# Fitting a nanobody to a site of mixed charge

A surface that mixes acids, lysines and exposed nonpolar groups poses a chemical problem: a binder must cover the greasy parts while compensating any charge it takes out of water. The site considered here, built from loops and strands of a Peptidase A2 domain-containing protein from Pleosporales, was such a surface.

Target sequence: MDTLPSPFSIEVNGKPIAKIGDGESTKTQAKVDSGSDAAVFELKNGRLGCGGWMLGRNLTEDRSMLPKKVLWFKMAEEQERTIQPVTAEKDGDSYVLMFGGKRLIEEDGDVLASLFDDELPIVIVKMK

Starting nanobody (VHH) sequence: EVQLVESGGGLVQAGGSLRLSCVASGIDVRTAYMAWYRQPPGNERDWVATIFRSYIDYADSVKGRFTVSRDNAKNTLYLQMNSLEPEDTATYYCWDNQFDIWGQGTLVTVSS

The two are predicted to dock like this:
Amino acid sequence: MDTLPSPFSIEVNGKPIAKIGDGESTKTQAKVDSGSDAAVFELKNGRLGCGGWMLGRNLTEDRSMLPKKVLWFKMAEEQERTIQPVTAEKDGDSYVLMFGGKRLIEEDGDVLASLFDDELPIVIVKMK
Amino acid sequence: EVQLVESGGGLVQAGGSLRLSCVASGIDVRTAYMAWYRQPPGNERDWVATIFRSYIDYADSVKGRFTVSRDNAKNTLYLQMNSLEPEDTATYYCWDNQFDIWGQGTLVTVSS
């Protein structure tokens, strides 16, 4: 599904995806940080939005098997078609998010998407 | 504001070696997600290698012959190319994933 019914936050290994700062540039690396305000997202038509920003993977990525960056895109400066869609699948009473078809991981505070499906961290979608 | 400038291309005989440089500004090569690409004459850009923190991955066609490294003090990414073949003839580009920025490219010609 490409739309969720209400706003939500996202935690990776117990740490929320932090709200993007007002002064940040487009294509800023998304972070998890327990000491910052959690971002509150809406998912509509494959667009994972937070205020004037979208969270996602860049459409153009290298061909390596390394983890892919999950970035903040400032929508005043970006076109939606340059950002890979985000989808959700229901999993019991919660949801599993897919970033361009891949699951989230965290490494040293950076939010990334793994090209592999094993050894994934716990990702929690907290509906508001 | 992010700029990448490649250099070190030239004419080399098959079996020879070259080292390409990519001087970065506006990003830190220590932590940046960067890649080398190449564009053979009349063809599309092909991926060569990617570096991110301590991780490096290479295209199958260059494994064992090409090595990516960096000099953090000079904020420079390198591509060491050994055992060059005529099929390695291309314009080589440095690329940054975060900003989707390319350098101007540097031409490598490998003669037989």

All structures and effects were computed, and none was confirmed by experiment. Numbering ran sequentially along each chain, without an antibody scheme. Each candidate was made by mutating the baseline, the best binder up to that point, and was compared with it.

## CDR2 and its neighbouring loops

The R53K+N97Q variant gained greatly in predicted affinity. The starting binder could not be placed reliably, but now its K53, in CDR2, lay against target E107 and formed salt bridges with target D108 and D110. Its Q97, in CDR3, grazed target E61 and K69. Lysine plausibly suited the acidic cluster, though neither mutation could be credited alone. The pair became the baseline.

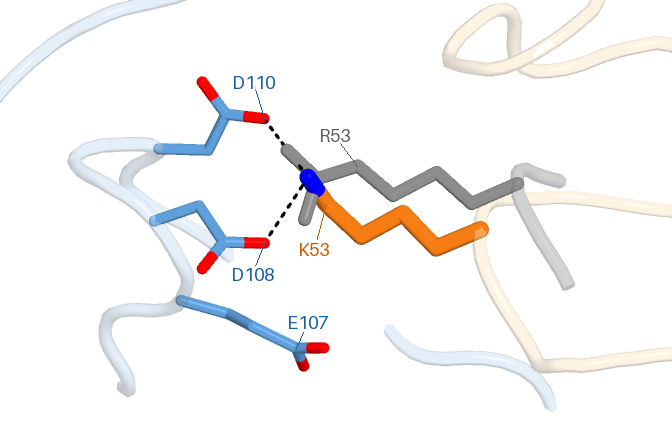
R53K beside target E107, D108 and D110, with the old side chain gray, the new one orange and target residues blue. Here and below, any dashes link polar atoms that lie close in one sampled model; some don't hold up in repeat predictions, and the text doesn't count them.

The computed effect of F52W+I56V+D100E on affinity was strongly detrimental. In CDR2, F52 had rested on target K69 and L112, whereas the bulkier tryptophan kept only L112. Binder position 56 still brushed target L66. In CDR3, E100 gained a salt bridge to target K27 and a hydrogen bond to target N58, but other CDR2 packing on target L66 and P67 disappeared, perhaps outweighing those gains.

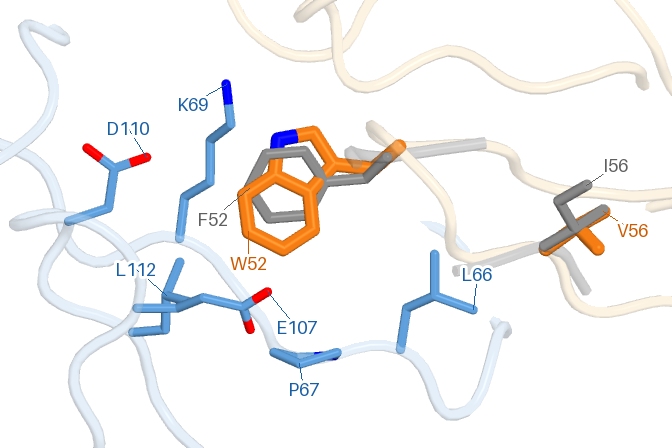
F52W+I56V with target L66, P67, K69, E107, D110 and L112.

Under K53L+Y55F, predicted binding was far worse, and no dependable complex emerged. Leucine removed the charge that had paired with target D108 and D110, while phenylalanine lacked the hydroxyl with which binder Y55 could bond to target E107. Stripping polar partners from an acidic patch was a likely cause.

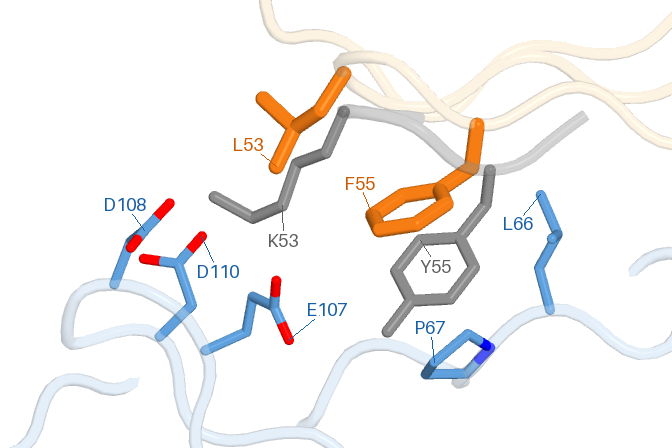
K53L+Y55F with target L66, P67, E107, D108 and D110.

In terms of modelled binding, Y33H+S54R was an improvement over the baseline. In CDR1, Y33 had hydrogen-bonded to target D62 and S64; the smaller histidine bonded instead to the backbone of target P67 and stayed against target K69. In CDR2, R54 reached target E107 with a salt bridge where serine had found no lasting partner. Either change might have helped, and both were carried forward.

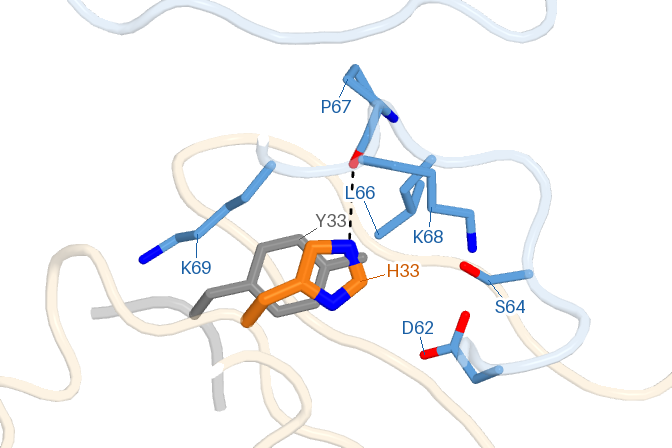
Y33H with target D62, S64, L66, P67, K68 and K69.

## Around the target's central loop

The predicted effect of I51V+W95H on binding was a large reduction. Binder position 51 only skimmed target L66 in either form. In CDR3, however, W95 had lain across target T60, E61 and D62, and histidine held none of them. The broad indole ring probably supplied a surface that imidazole could not match.

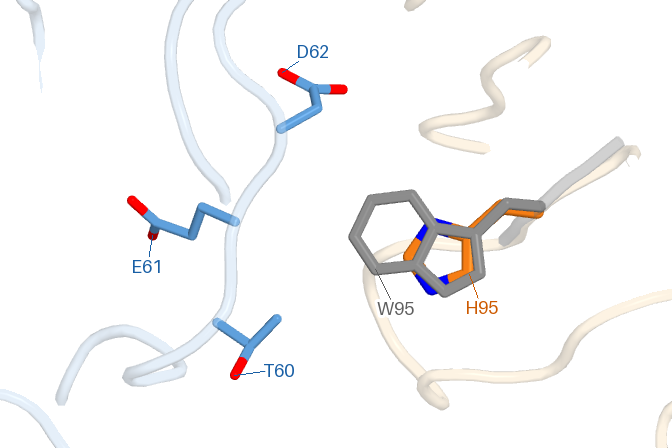
W95H with target T60, E61 and D62.

According to the prediction, the D28S variant bound worse than the baseline. Neither residue at this CDR1 position made steady contact with the target, so the contacts left the loss unexplained.

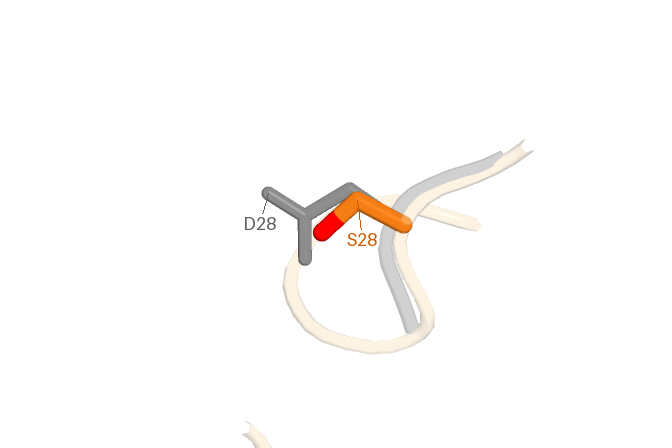
D28S, with no target residue near enough to be drawn.

The W95I variant lost much of its predicted affinity. Isoleucine gave up the packing on target T60, E61 and D62, and binder T31, H33 and T50 lost their hydrogen bonds to target K69, P67 and D62, respectively. This single mutation suggested that hydrophobicity was not enough, and that tryptophan helped seat the other loops.

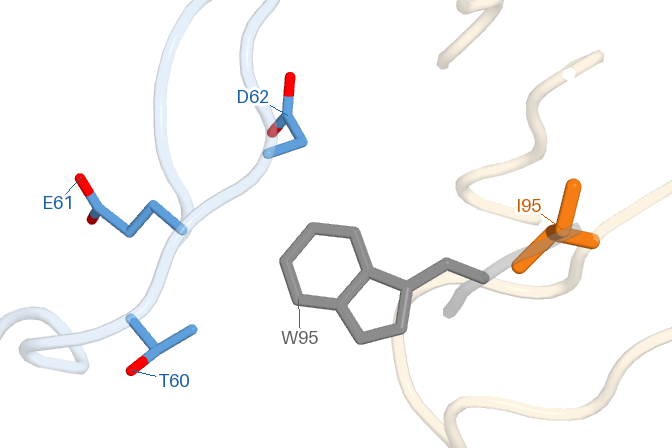
W95I with target T60, E61 and D62.

For H33R+K53R+R54G, the expected effect on affinity was detrimental. Binder R33 gained a salt bridge to target D62 but came close to the like charge of target K68. Binder R53 paired with target E107 as well as D108 and D110, while G54 surrendered its bridge to E107. The binder's F52 and Y55 also left target P67. Repulsion and lost packing may have cost more than the new ion pairs returned.

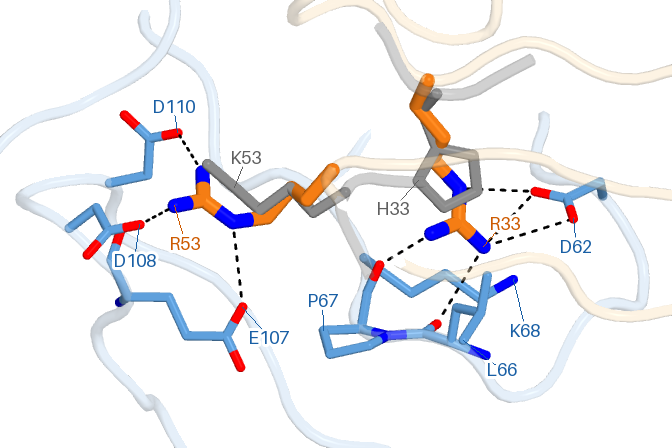
H33R+K53R with target D62, L66, P67, K68, E107, D108 and D110.

## CDR3 and the rest of the binding face

With Q98E, modelled binding was far worse, and the binder's position became uncertain. Its Q98 had hydrogen-bonded to target K69, N58 and the K27 backbone, and lay against target K69 and L71. Glutamate has nearly the same shape, but its side chain cannot donate a hydrogen bond and is costly to bury. The neutral amide apparently mattered despite the nearby lysines.

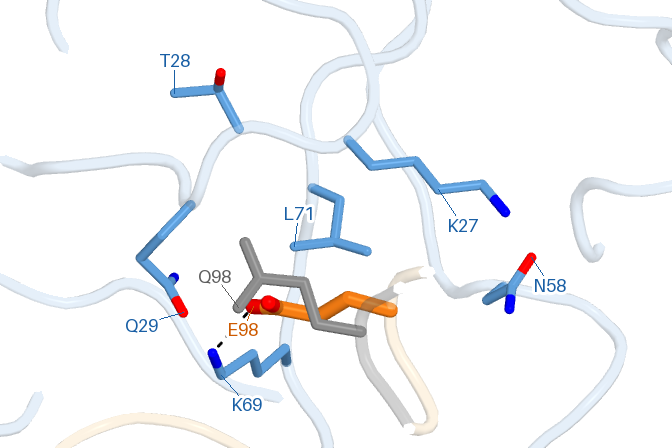
Q98E with target K27, T28, Q29, N58, K69 and L71.

In predicted binding, I51M+D57Y+F99E was a step backward from the baseline. In CDR2, M51 lost a faint contact with target L66, and Y57 covered target S64, M65 and L66 without aspartate's hydrogen bond to the M65 backbone. In CDR3, E99 scarcely reached target K27, on which phenylalanine had rested. An opposite charge thus did not guarantee a salt bridge, though the blame could not be divided.

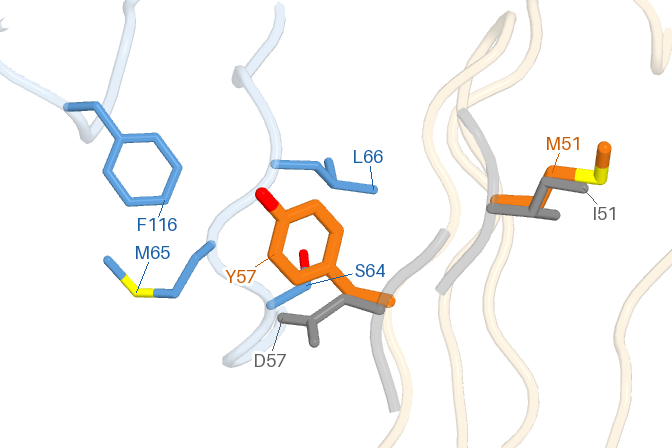
I51M+D57Y with target S64, M65, L66 and F116.

Judged against the baseline, A32P+T50V+F99E brought a large reduction in computed binding, with no reliable placement. Binder T50 had hydrogen-bonded to target D62, which valine's side chain cannot do. Proline might also have distorted CDR1 near target K69, and the ring against target K27 was again removed. Any of these could have contributed.

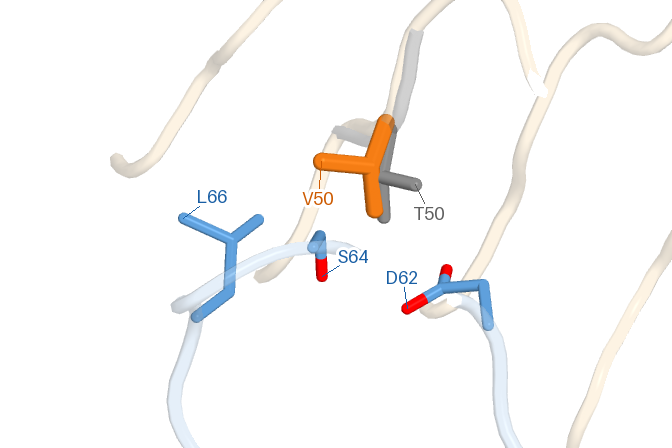
T50V with target D62, S64 and L66, the variant superimposed on the earlier design's pose.

The W95L variant was predicted to bind far worse than the baseline. Like isoleucine, leucine let go of target T60, E61 and D62, and the same hydrogen bonds from binder T31, H33 and T50 vanished. Different branching made no repair, which again pointed to a need for the large, flat ring.

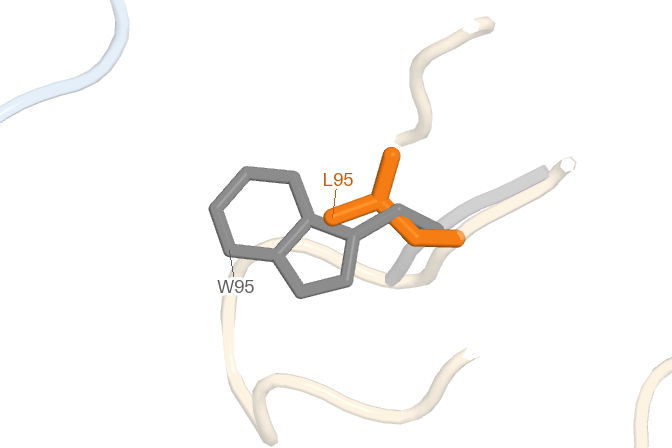
W95L, with the old binder superimposed on the new pose and no target residue close enough to draw.

## CDR1 and the surface around target K69

The M34L variant gained predicted affinity and became the baseline. Neither side chain at this CDR1 position steadily touched the target, but framework W47 now settled against target D62. Position 34 usually points into a nanobody's core, so leucine may have acted indirectly by adjusting the support beneath the loops.

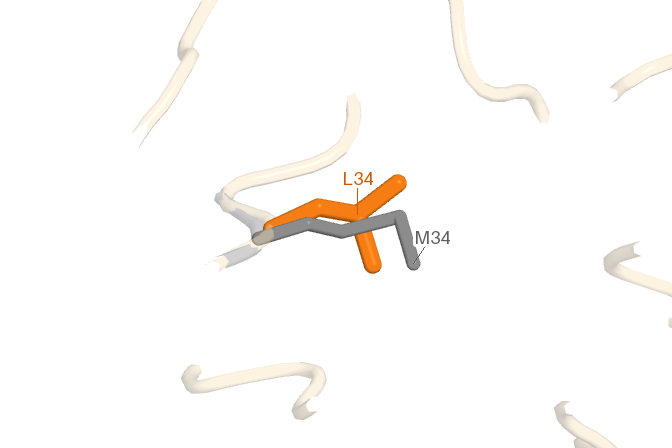
M34L, with no target residue within drawing distance.

The modelled effect of F52E on affinity was severely detrimental. Phenylalanine had covered target P67, K69 and L112, whereas glutamate lay on target L66, near the like charge of target E107. Binder Y55 also lost its hydrogen bond to E107. This position seemed to need a nonpolar face, with the adjacent acid making a negative charge especially unsuitable.

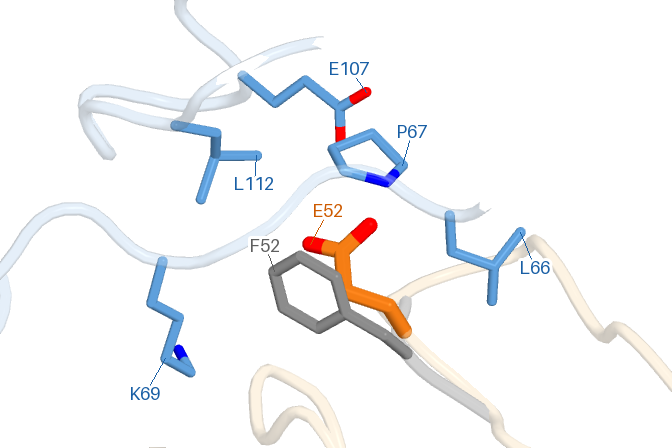
F52E with target L66, P67, K69, E107 and L112.

Under H33Y+K53R+Q97H, computed binding was far worse. Binder Y33 added hydrogen bonds to target D62 and K68, but H97 lacked glutamine's bonds to target N58 and D62. Binder R53 kept the bridge to target D110, lost that to D108 and approached the target's positively charged K31. Preserving a charge evidently did not preserve its geometry, although no mutation was isolated.

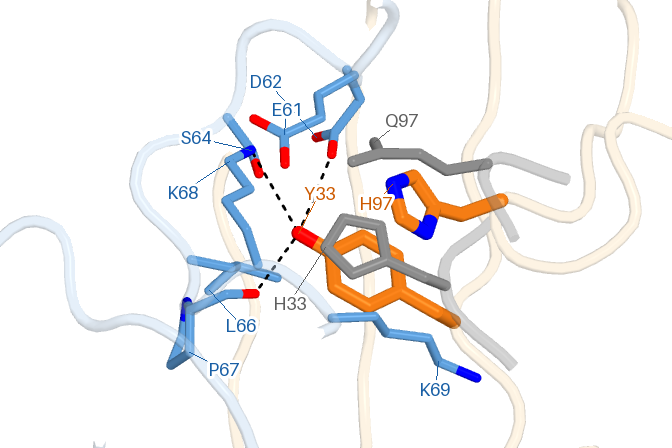
H33Y+Q97H with target E61, D62, S64, L66, P67, K68 and K69.

In terms of expected binding, T31E+F99S was a long step backward. Binder T31 had lightly touched target K69, and glutamate there placed a negative charge near target D110. Serine at binder position 99 abandoned the packing on target K27. Both repulsion and lost surface were plausible causes.

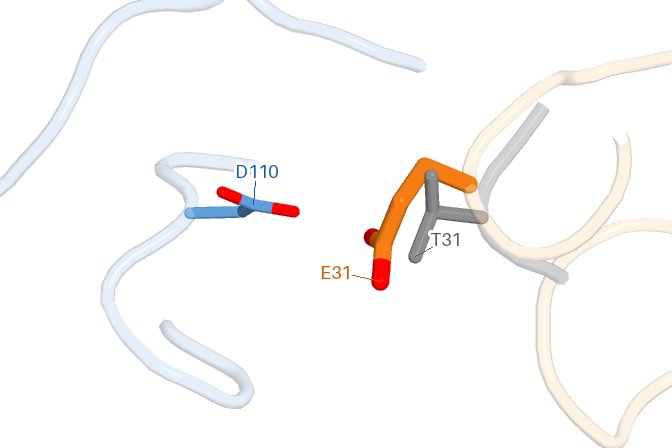
T31E with target D110.

The effect of T31L+A32I on predicted binding was a steep reduction. Binder L31 made a backbone hydrogen bond to target K69, while I32 lost alanine's slight contact with that lysine. Framework Y37 and W47 came away from target D62, and binder F52 from target P67, suggesting that extra bulk in CDR1 shifted the wider interface.

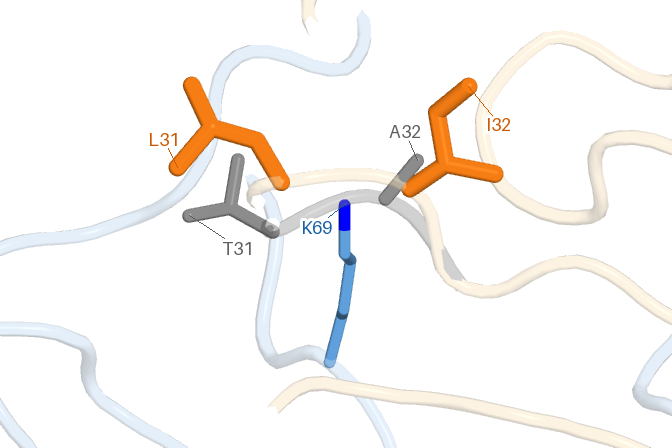
T31L+A32I with target K69.

## CDR2 along target L66 and P67

According to the prediction, the R54D+Y55R+I56T variant bound better than the baseline. Binder D54 made no lasting contact, but R55 took over the salt bridge to target E107 while preserving tyrosine's packing on target L66 and P67. Binder position 56 remained marginal. Arginine's long stem and charged tip plausibly suited this border between nonpolar and acidic surfaces. All three mutations were kept.

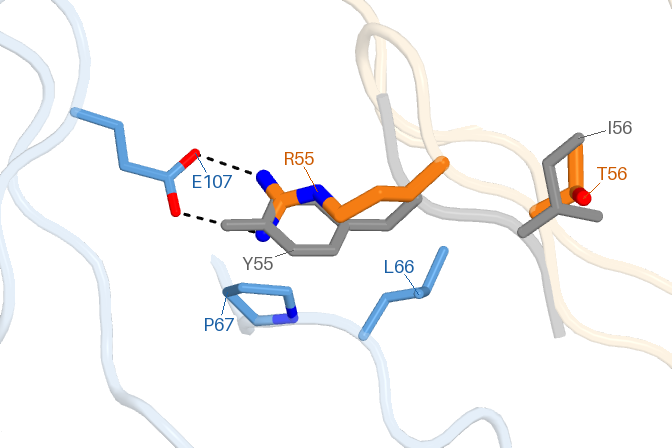
Y55R+I56T with target L66, P67 and E107.

The F52L+D57N+F99Y variant lost heavily in predicted affinity. Binder N57 retained the contacts with target S64, M65 and L66, and Y99 stayed on target K27. Binder L52, however, only grazed target L66, P67 and K69 and no longer reached L112, while framework packing on target D62 lapsed. The missing ring at position 52 was the likeliest cause, though not an isolated one.

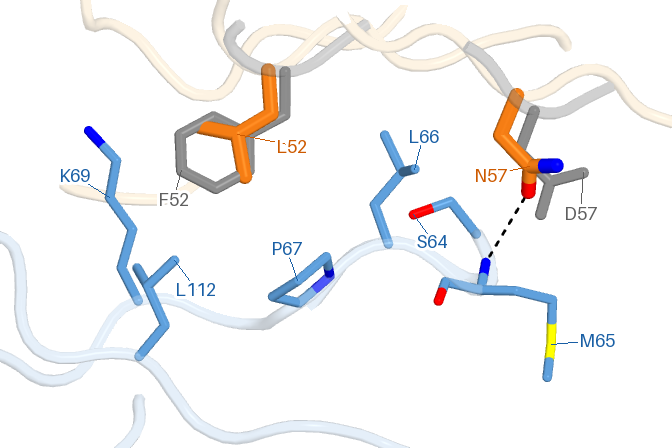
F52L+D57N with target S64, M65, L66, P67, K69 and L112.

## The interface as a whole

The best design was the baseline reached with R54D+Y55R+I56T. It differed from the start by Y33H+M34L+R53K+S54D+Y55R+I56T+N97Q and was predicted to bind far better, through a confidently modelled interface.

Final sequence: EVQLVESGGGLVQAGGSLRLSCVASGIDVRTAHLAWYRQPPGNERDWVATIFKDRTDYADSVKGRFTVSRDNAKNTLYLQMNSLEPEDTATYYCWDQQFDIWGQGTLVTVSS

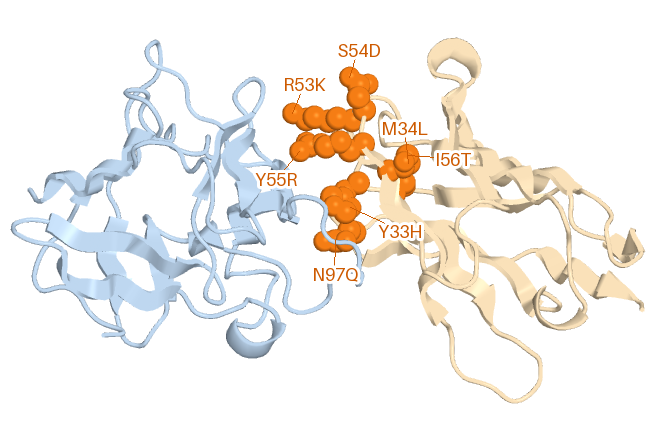
The final complex, with the target pale blue, the binder pale orange and side chains that differ from the start as orange spheres.

The predictions favored aromatic surfaces of the right size on the binder: W95 across target T60 to D62, F52 over target P67, K69 and L112 and, less directly tested, F99 against target K27. At the target's acidic E107, D108 and D110, they favored positive partners, best supplied by binder K53 and R55.

Between these patches, they favored neutral hydrogen-bonding side chains, most clearly binder Q98 at target K27 and K69. Support for binder H33 at the target's P67 backbone, and for binder T50 and Q97 at target D62, came only from combined mutations. The binder's Y37, W47 and D57 completed the cover of the central loop, with L34 apparently helping from behind.

The predictions argued against shrinking binder position 95, replacing F52, or placing an acid at 98, and more tentatively against acids at 31 or 99 and bulk at 31 and 32. Added salt bridges did not rescue candidates that gave up packing around target L66 and P67.